# Nanobody swaps against a HicA-like toxin

The target is a HicA-like toxin from Actinomycetes.

Target sequence: MNSDIADIVKWARSQEWTVVDDSKGYTRFYNPQGEYITNYPATPSRPNRRMADLKTALKKAGLPWPAPSRKEQRAQRKKGDAK

Starting nanobody, numbered sequentially: EVQLVESGGGLVQPGGSLRLSCAASGRTSRLFMMAWYRQAPGKGRELVAGILGGYVTKYADSVKGRFTISRDNAKNTLYLQMNSLRPEDTAVYYCAAREKPVSSEDVFRESNFDYWGQGTLVTVSS

The two are predicted to dock like this:
């Protein structure tokens, strides 16, 4: 697994996604329903572009990214109190 | 509601080949992953090979280049082609399956499998 995606992988797994490395060096992402969504190569030729494509594919498939912070979650609760 | 039945085991000389089959019945269209495990006499059960989705295969280091896992979705059958067999490959071979996705780092962990066959014995005589 490429270390650049470690945080995304941890987050995806916490959201019930399956993330596995295949025998050809790709990290593959499956959604909570078991559908194949996308991959990330061990050695991407254009890391910044490939990372942006990965994030876009995951967001389109329903992974909330970036992960909400604890501060953002608490701010949402305070909005509910403003009336 | 998934039942797994292994076949194809037997006695073979070192250097020989065997093809194991695992017939799956029941709600087999919902199997997320399948694997072969083996248990040698006096040893714990270990992963031999696993298959997940349309793309992921995994092999134990000891069988890489000699064994090939495959799945025929039309027949709901998992295969293990075993070539260049060695005496240390002697074991009972088990088919395993999991219906639902799993999010652990080690997806082919033994405890992640819900269904197990009864096993088929492979003996490689020296």
């Amino acid at each position: 697994m490429n270390s650049d995606i470690a945080d995304i992988v941890k987050w995806a797994r916490s959201q019930e996604w399956t993330v596995v490395d295949d025998s050809k060096g790709y990290t593959r992402f499956y959604n909570p329903q078991g559908e194949y969504i996308t991959n990330y190569p061990a050695t991407p030729s254009r890391p910044n572009r490939r990372m942006a494509d990965l994030k876009t594919a995951l967001k389109k498939a329903g992974l909330p990214w970036p992960a909400p912070s604890r501060k953002e979650q608490r701010a949402q609760r305070k909005k509910g109190d403003a009336k | 509601e998934v039942q797994l039945v292994e076949s194809g085991g037997g006695l073979v000389q070192p250097g020989g080949s065997l093809r194991l089959s695992c017939a799956a019945s029941g709600r087999t269209s919902r199997l997320f992953m399948m694997a072969w495990y083996r248990q040698a006499p006096g040893k714990g059960r270990e992963l031999v090979a696993g298959i997940l989705g349309g793309y992921v295969t995994k092999y134990a280091d000891s069988v890489k280049g000699r064994f090939t896992i495959s799945r025929d979705n039309a027949k709901n059958t998992l295969y293990l082609q075993m070539n260049s067999l060695r005496p240390e490959d002697t074991a009972v071979y088990y088919c395993a399956a999991r219906e639902k996705p799993v999010s652990s780092e080690d997806v082919f962990r033994e405890s992640n499998f819900d269904y197990w066959g009864q096993g088929t014995l492979v003996t490689v005589s020296s």

Every structure here, and every verdict on whether a swap strengthens, weakens or maintains binding, is computed rather than measured.

## Val102Pro and Val107Ala

What happens when the binder's CDR3 loop takes Val102Pro and Val107Ala?

Prediction: The design ranks far worse than the start, with no reliable bound arrangement. Val102 hydrogen-bonds through its backbone to target Thr18, and Val107 rests against target Val20. Proline lacks a backbone NH and alanine has less reach, so either swap could be responsible.

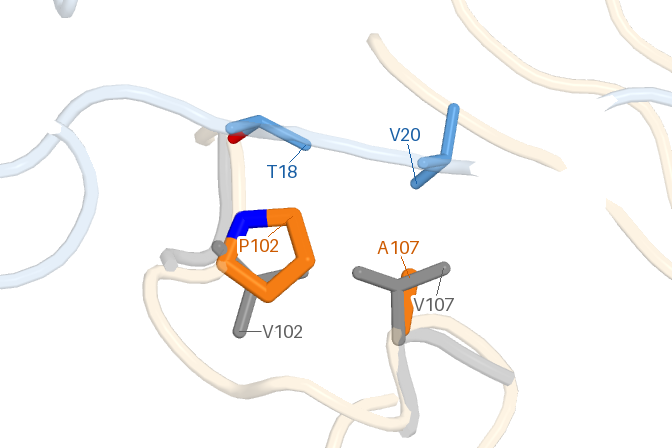
Val102Pro and Val107Ala near target Thr18 and Val20, with old side chains gray, new ones orange and target residues blue. Here and below, any dashes link polar atoms that lie close in one sampled model; the text goes by what most predictions agree on, which may be fewer bonds.

## Leu52Val

How does Leu52Val, a shorter side chain in CDR2, fare?

Prediction: It ranks better and becomes the running best. Valine keeps leucine's contacts with target Val20 and Tyr30 and adds a backbone hydrogen bond to Tyr30. Binder Val56 gains a backbone hydrogen bond to target Ser23, while binder Thr57 takes over its contact with Val20. The smaller residue may let the loop settle closer.

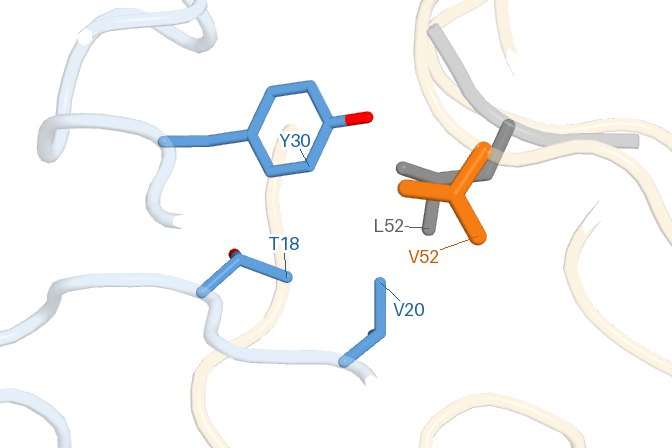
Leu52Val with target Thr18, Val20 and Tyr30.

## Pro101Trp

What does Pro101Trp do in CDR3?

Prediction: Computed binding goes down sharply. Proline lies against target Gly34, whereas the tryptophan design cannot be placed with confidence. A compact, rigid ring probably suits this close approach better than a bulky one.

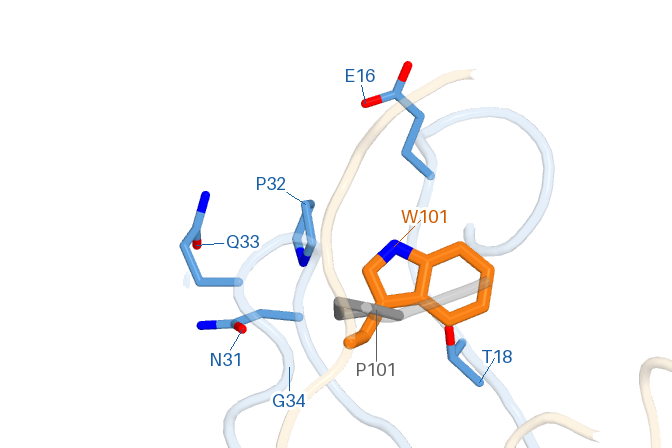
Pro101Trp with target Thr18, Pro32, Gln33 and Gly34.

## Ser104Asn and Glu105Ala

Further along CDR3, what comes of Ser104Asn with Glu105Ala?

Prediction: The ranking is about level, and neither swap is kept. Serine and asparagine both just graze target Arg13, and alanine gives up most of glutamate's contact with it. That contact seems to matter little, despite the opposite charges.

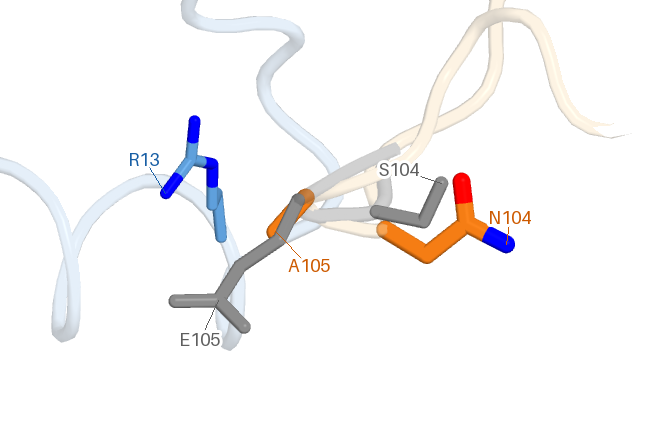
Ser104Asn and Glu105Ala beside target Arg13.

## Val56Arg and Pro101Val

What if Val56Arg in CDR2 accompanies Pro101Val in CDR3?

Prediction: The pair underperforms badly in silico, leaving no trustworthy placement. In the running best, Val56 makes backbone hydrogen bonds with target Ser23, and Pro101 meets target Gly34. Arginine's bulk and charge, the loss of proline's rigidity, or both could be the cause.

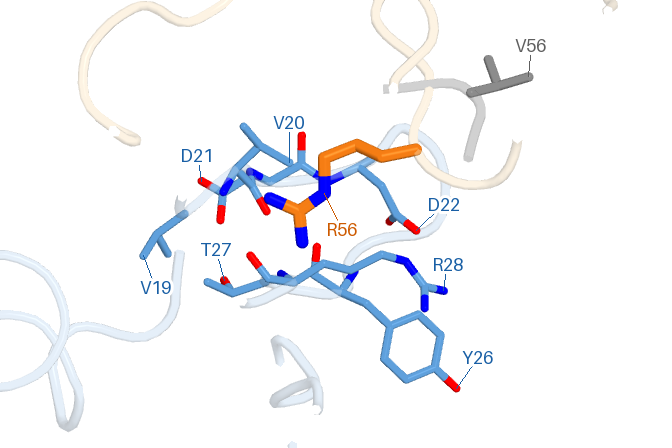
Val56Arg laid onto the earlier pose, near target Val20, Asp22 and Arg28.

## Pro101Leu and Glu105Asp

How does CDR3 respond to Pro101Leu plus Glu105Asp?

Prediction: This design ranks far worse. The original residues touch target Gly34 and Arg13 respectively, but no dependable complex emerges after the swaps. Since position 105 tolerates alanine, suspicion falls on losing proline, though the pair does not isolate it.

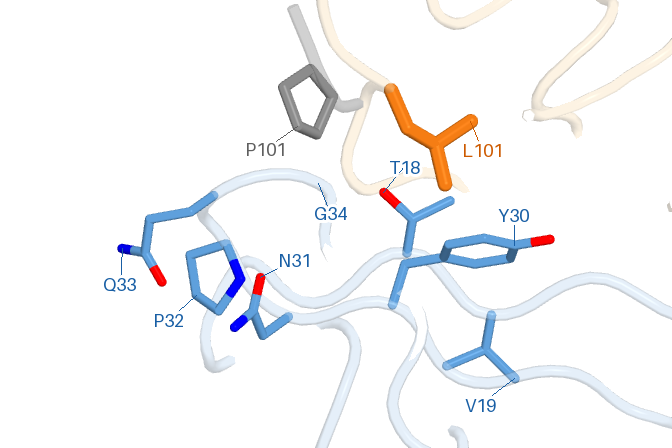
Pro101Leu laid onto the earlier pose, near target Thr18, Tyr30 and Gly34.

## Phe32Val and Val52Leu

What follows from Phe32Val in CDR1 together with the reversal Val52Leu?

Prediction: The combination is computed to be strongly unfavorable, and its position on the target is uncertain. Phe32 spans target Thr18, Tyr30 and Gly34, while Val52 meets Val20 and Tyr30. The starting design forms an interface with Leu52, which points to the missing aromatic ring as the larger problem.

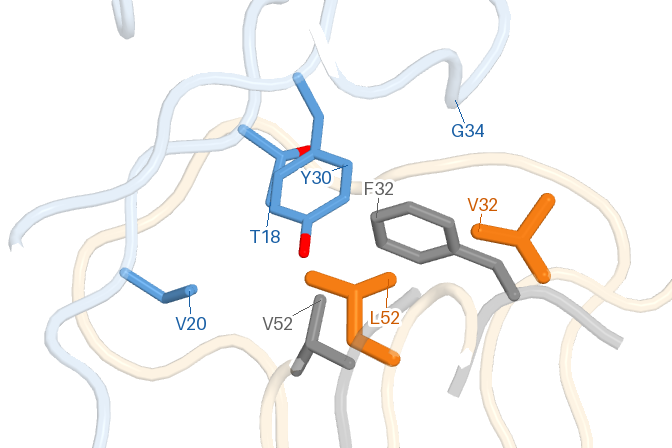
Phe32Val and Val52Leu with target Thr18, Val20, Tyr30 and Gly34.

## Val56Ile

Where does Val56Ile, an extra carbon in CDR2, land?

Prediction: Computed binding holds about steady, and valine stays. Isoleucine makes the same backbone hydrogen bonds with target Ser23, as might be expected of a similarly branched residue.

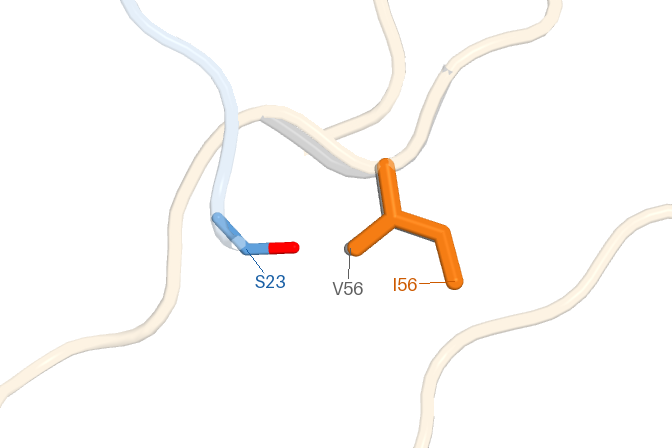
Val56Ile beside target Ser23.

## Tyr55Glu

What is the effect of putting an acid into CDR2 with Tyr55Glu?

Prediction: The design ranks about the same and is not carried forward. Tyrosine touches target Arg28 and Tyr36. Glutamate keeps only Arg28, and binder Thr57 leaves target Val20. Attraction to the arginine may offset the lost packing.

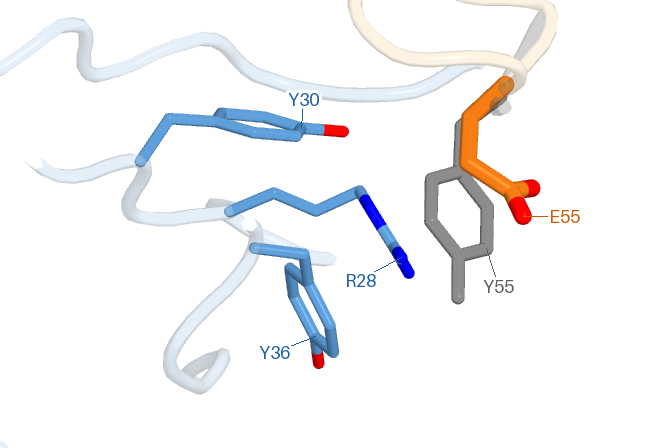
Tyr55Glu with target Arg28, Tyr30 and Tyr36.

## Phe32Asn

How does CDR1 take Phe32Asn?

Prediction: The swap is predicted to impair binding severely, and no credible docking results. Small, polar asparagine presumably cannot replace the broad ring lying across target Thr18, Tyr30 and Gly34, a reading that also fits the valine design.

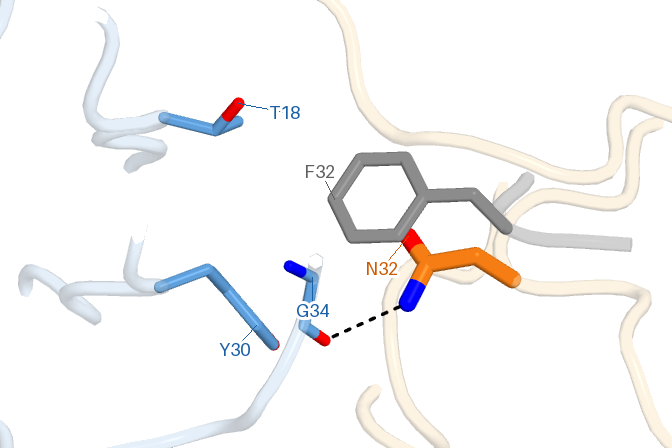
Phe32Asn with target Thr18, Tyr30 and Gly34.

## Gly54Asp and Tyr55Phe

What about the adjacent CDR2 swaps Gly54Asp and Tyr55Phe?

Prediction: Together they outperform the running best in silico, and both are kept. Glycine has no consistent target contact, while aspartate brushes target Tyr30. Phenylalanine retains tyrosine's contacts with target Arg28 and Tyr36, so the hydroxyl appears dispensable. These small differences do not explain the gain or show which swap supplies it.

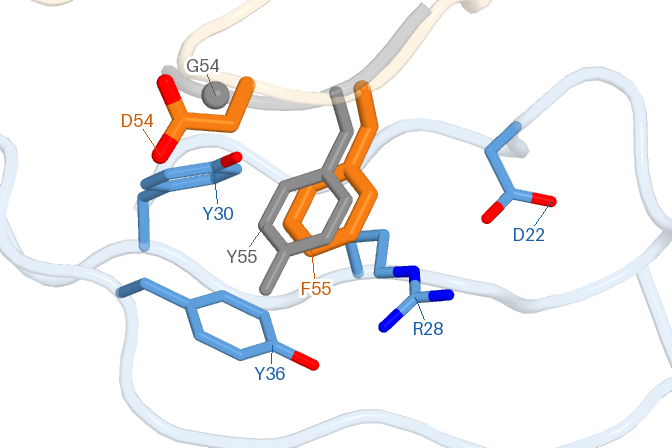
Gly54Asp and Tyr55Phe with target Asp22, Arg28, Tyr30 and Tyr36.

## Val56Asn

What happens when Val56Asn makes this CDR2 position polar?

Prediction: Computed binding goes down. Asparagine touches target Arg28 and hydrogen-bonds to Tyr30, replacing valine's backbone bonds with Ser23. Binder Val52 also loses its bond to target Tyr30, and binder Thr57 parts from target Val20 and Asp22. The new hydrogen bond seems to come at the expense of the loop's overall fit.

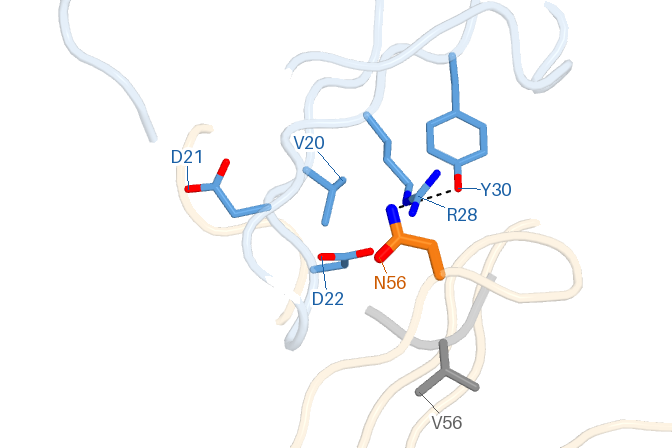
Val56Asn near target Val20, Asp22, Arg28 and Tyr30, with the old binder laid onto the new pose.

## Ser103Glu

Back in CDR3, how does Ser103Glu compare?

Prediction: It ranks far worse. Serine nestles against target Arg13 and Glu16. Glutamate keeps only Arg13, and binder Val52 loses contact with target Val20. Added length, perhaps with repulsion from Glu16, may shift the binder.

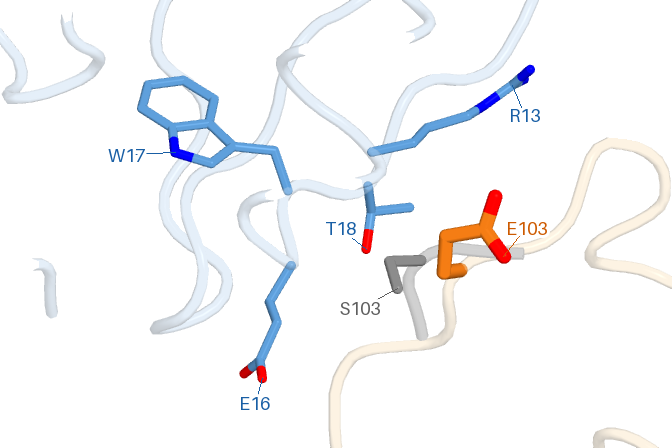
Ser103Glu with target Arg13, Glu16, Trp17 and Thr18.

## Pro101Leu and Ser103Glu

What results from combining Pro101Leu and Ser103Glu in CDR3?

Prediction: Computed binding falls steeply. Proline's contact with target Gly34 and serine's with Arg13 and Glu16 give way to an unresolved interface. Ser103Glu is already very unfavorable alone, so leucine's share is unclear.

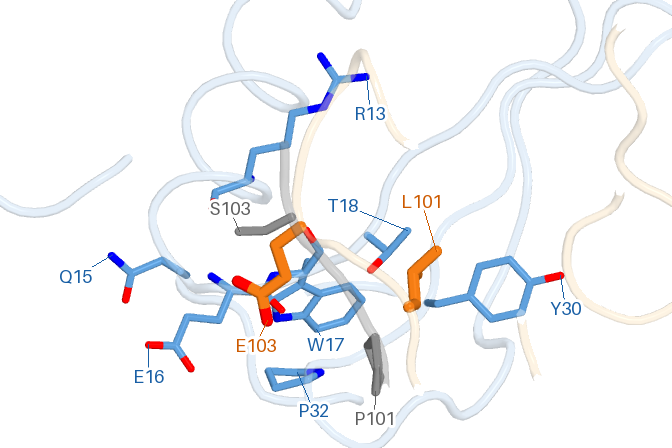
Pro101Leu and Ser103Glu laid onto the earlier pose, near target Arg13, Glu16, Thr18 and Tyr30.

## Val56Ala and Arg109Ser

How do Val56Ala in CDR2 and Arg109Ser in CDR3 perform together?

Prediction: They are predicted to improve binding, and both join the running best. Alanine only skims target Asp22, Arg28 and Tyr30. Backbone bonding to target Ser23 passes from binder position 56 to Thr57 and Tyr59, while Thr57 leaves target Val20 and Asp22. Neither residue at binder position 109 touches the target steadily, so the CDR2 rearrangement is a plausible cause, but neither swap is tested alone.

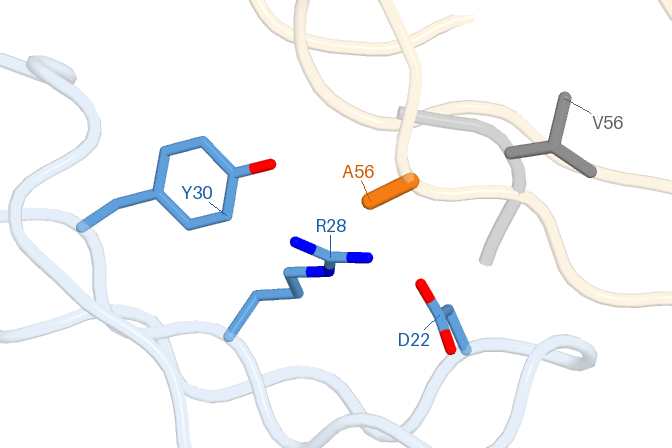
Val56Ala near target Asp22, Arg28 and Tyr30, with the old binder laid onto the new pose.

## Tyr59Asn

What does Tyr59Asn do in CDR2?

Prediction: The ranking hardly moves, so tyrosine remains. Asparagine loses the packing against target Ser23 but preserves the backbone hydrogen bond, suggesting that the ring adds little.

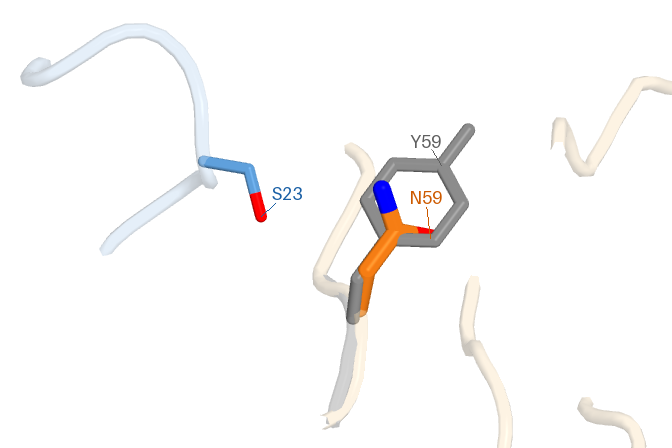
Tyr59Asn beside target Ser23.

## Ser103Tyr

How does an aromatic ring fare in CDR3 with Ser103Tyr?

Prediction: The design underperforms by a wide margin in silico. Tyrosine retains target Glu16 but loses Arg13. Binder Pro101 comes away from target Gly34, although binder Ala56 gains contact with target Tyr30. Since both glutamate and neutral tyrosine fare badly here, size is the likely shared problem.

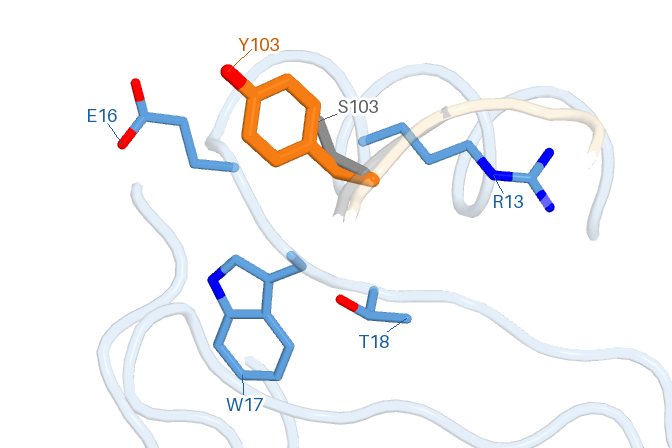
Ser103Tyr with target Arg13, Glu16, Trp17 and Thr18.

## The resulting design and the target's preferences

The overall best carries Leu52Val, Gly54Asp, Tyr55Phe, Val56Ala and Arg109Ser. It ranks far better than the start, and its interface is predicted with moderate confidence.

Final sequence: EVQLVESGGGLVQPGGSLRLSCAASGRTSRLFMMAWYRQAPGKGRELVAGIVGDFATKYADSVKGRFTISRDNAKNTLYLQMNSLRPEDTAVYYCAAREKPVSSEDVFSESNFDYWGQGTLVTVSS

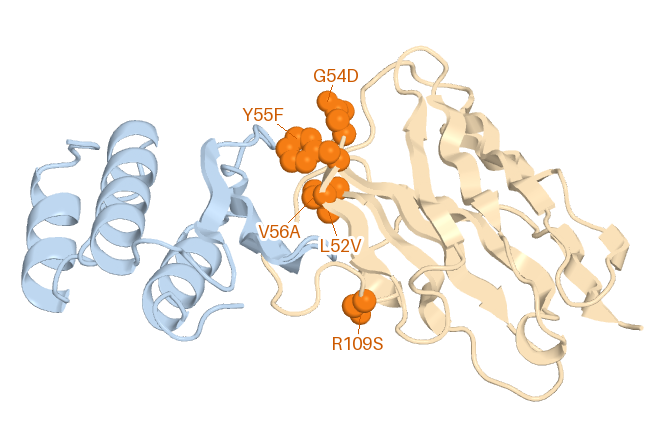
The final complex, with the target pale blue, the binder pale orange and side chains that differ from the start as orange spheres.

What, then, does this target want from a binder? The predictions favor nonpolar cover for its strand residues Thr18, Val20 and Tyr30, supplied by a broad phenylalanine at binder position 32 and a compact valine at 52. In CDR3 they favor proline at 101 against target Gly34 and a small serine at 103 beside target Arg13 and Glu16. Binder Val102 and Val107 also look worth keeping, though they are tested only together.

In CDR2, the favored design reaches target Ser23 through backbone hydrogen bonds from Thr57 and Tyr59, has a small nonpolar residue at 56, and sets Phe55 against target Arg28 and Tyr36. Binder positions 55, 59, 104 and 105 appear more forgiving. The predictions argue against removing the ring at 32, replacing Pro101, enlarging Ser103, or placing asparagine at 56.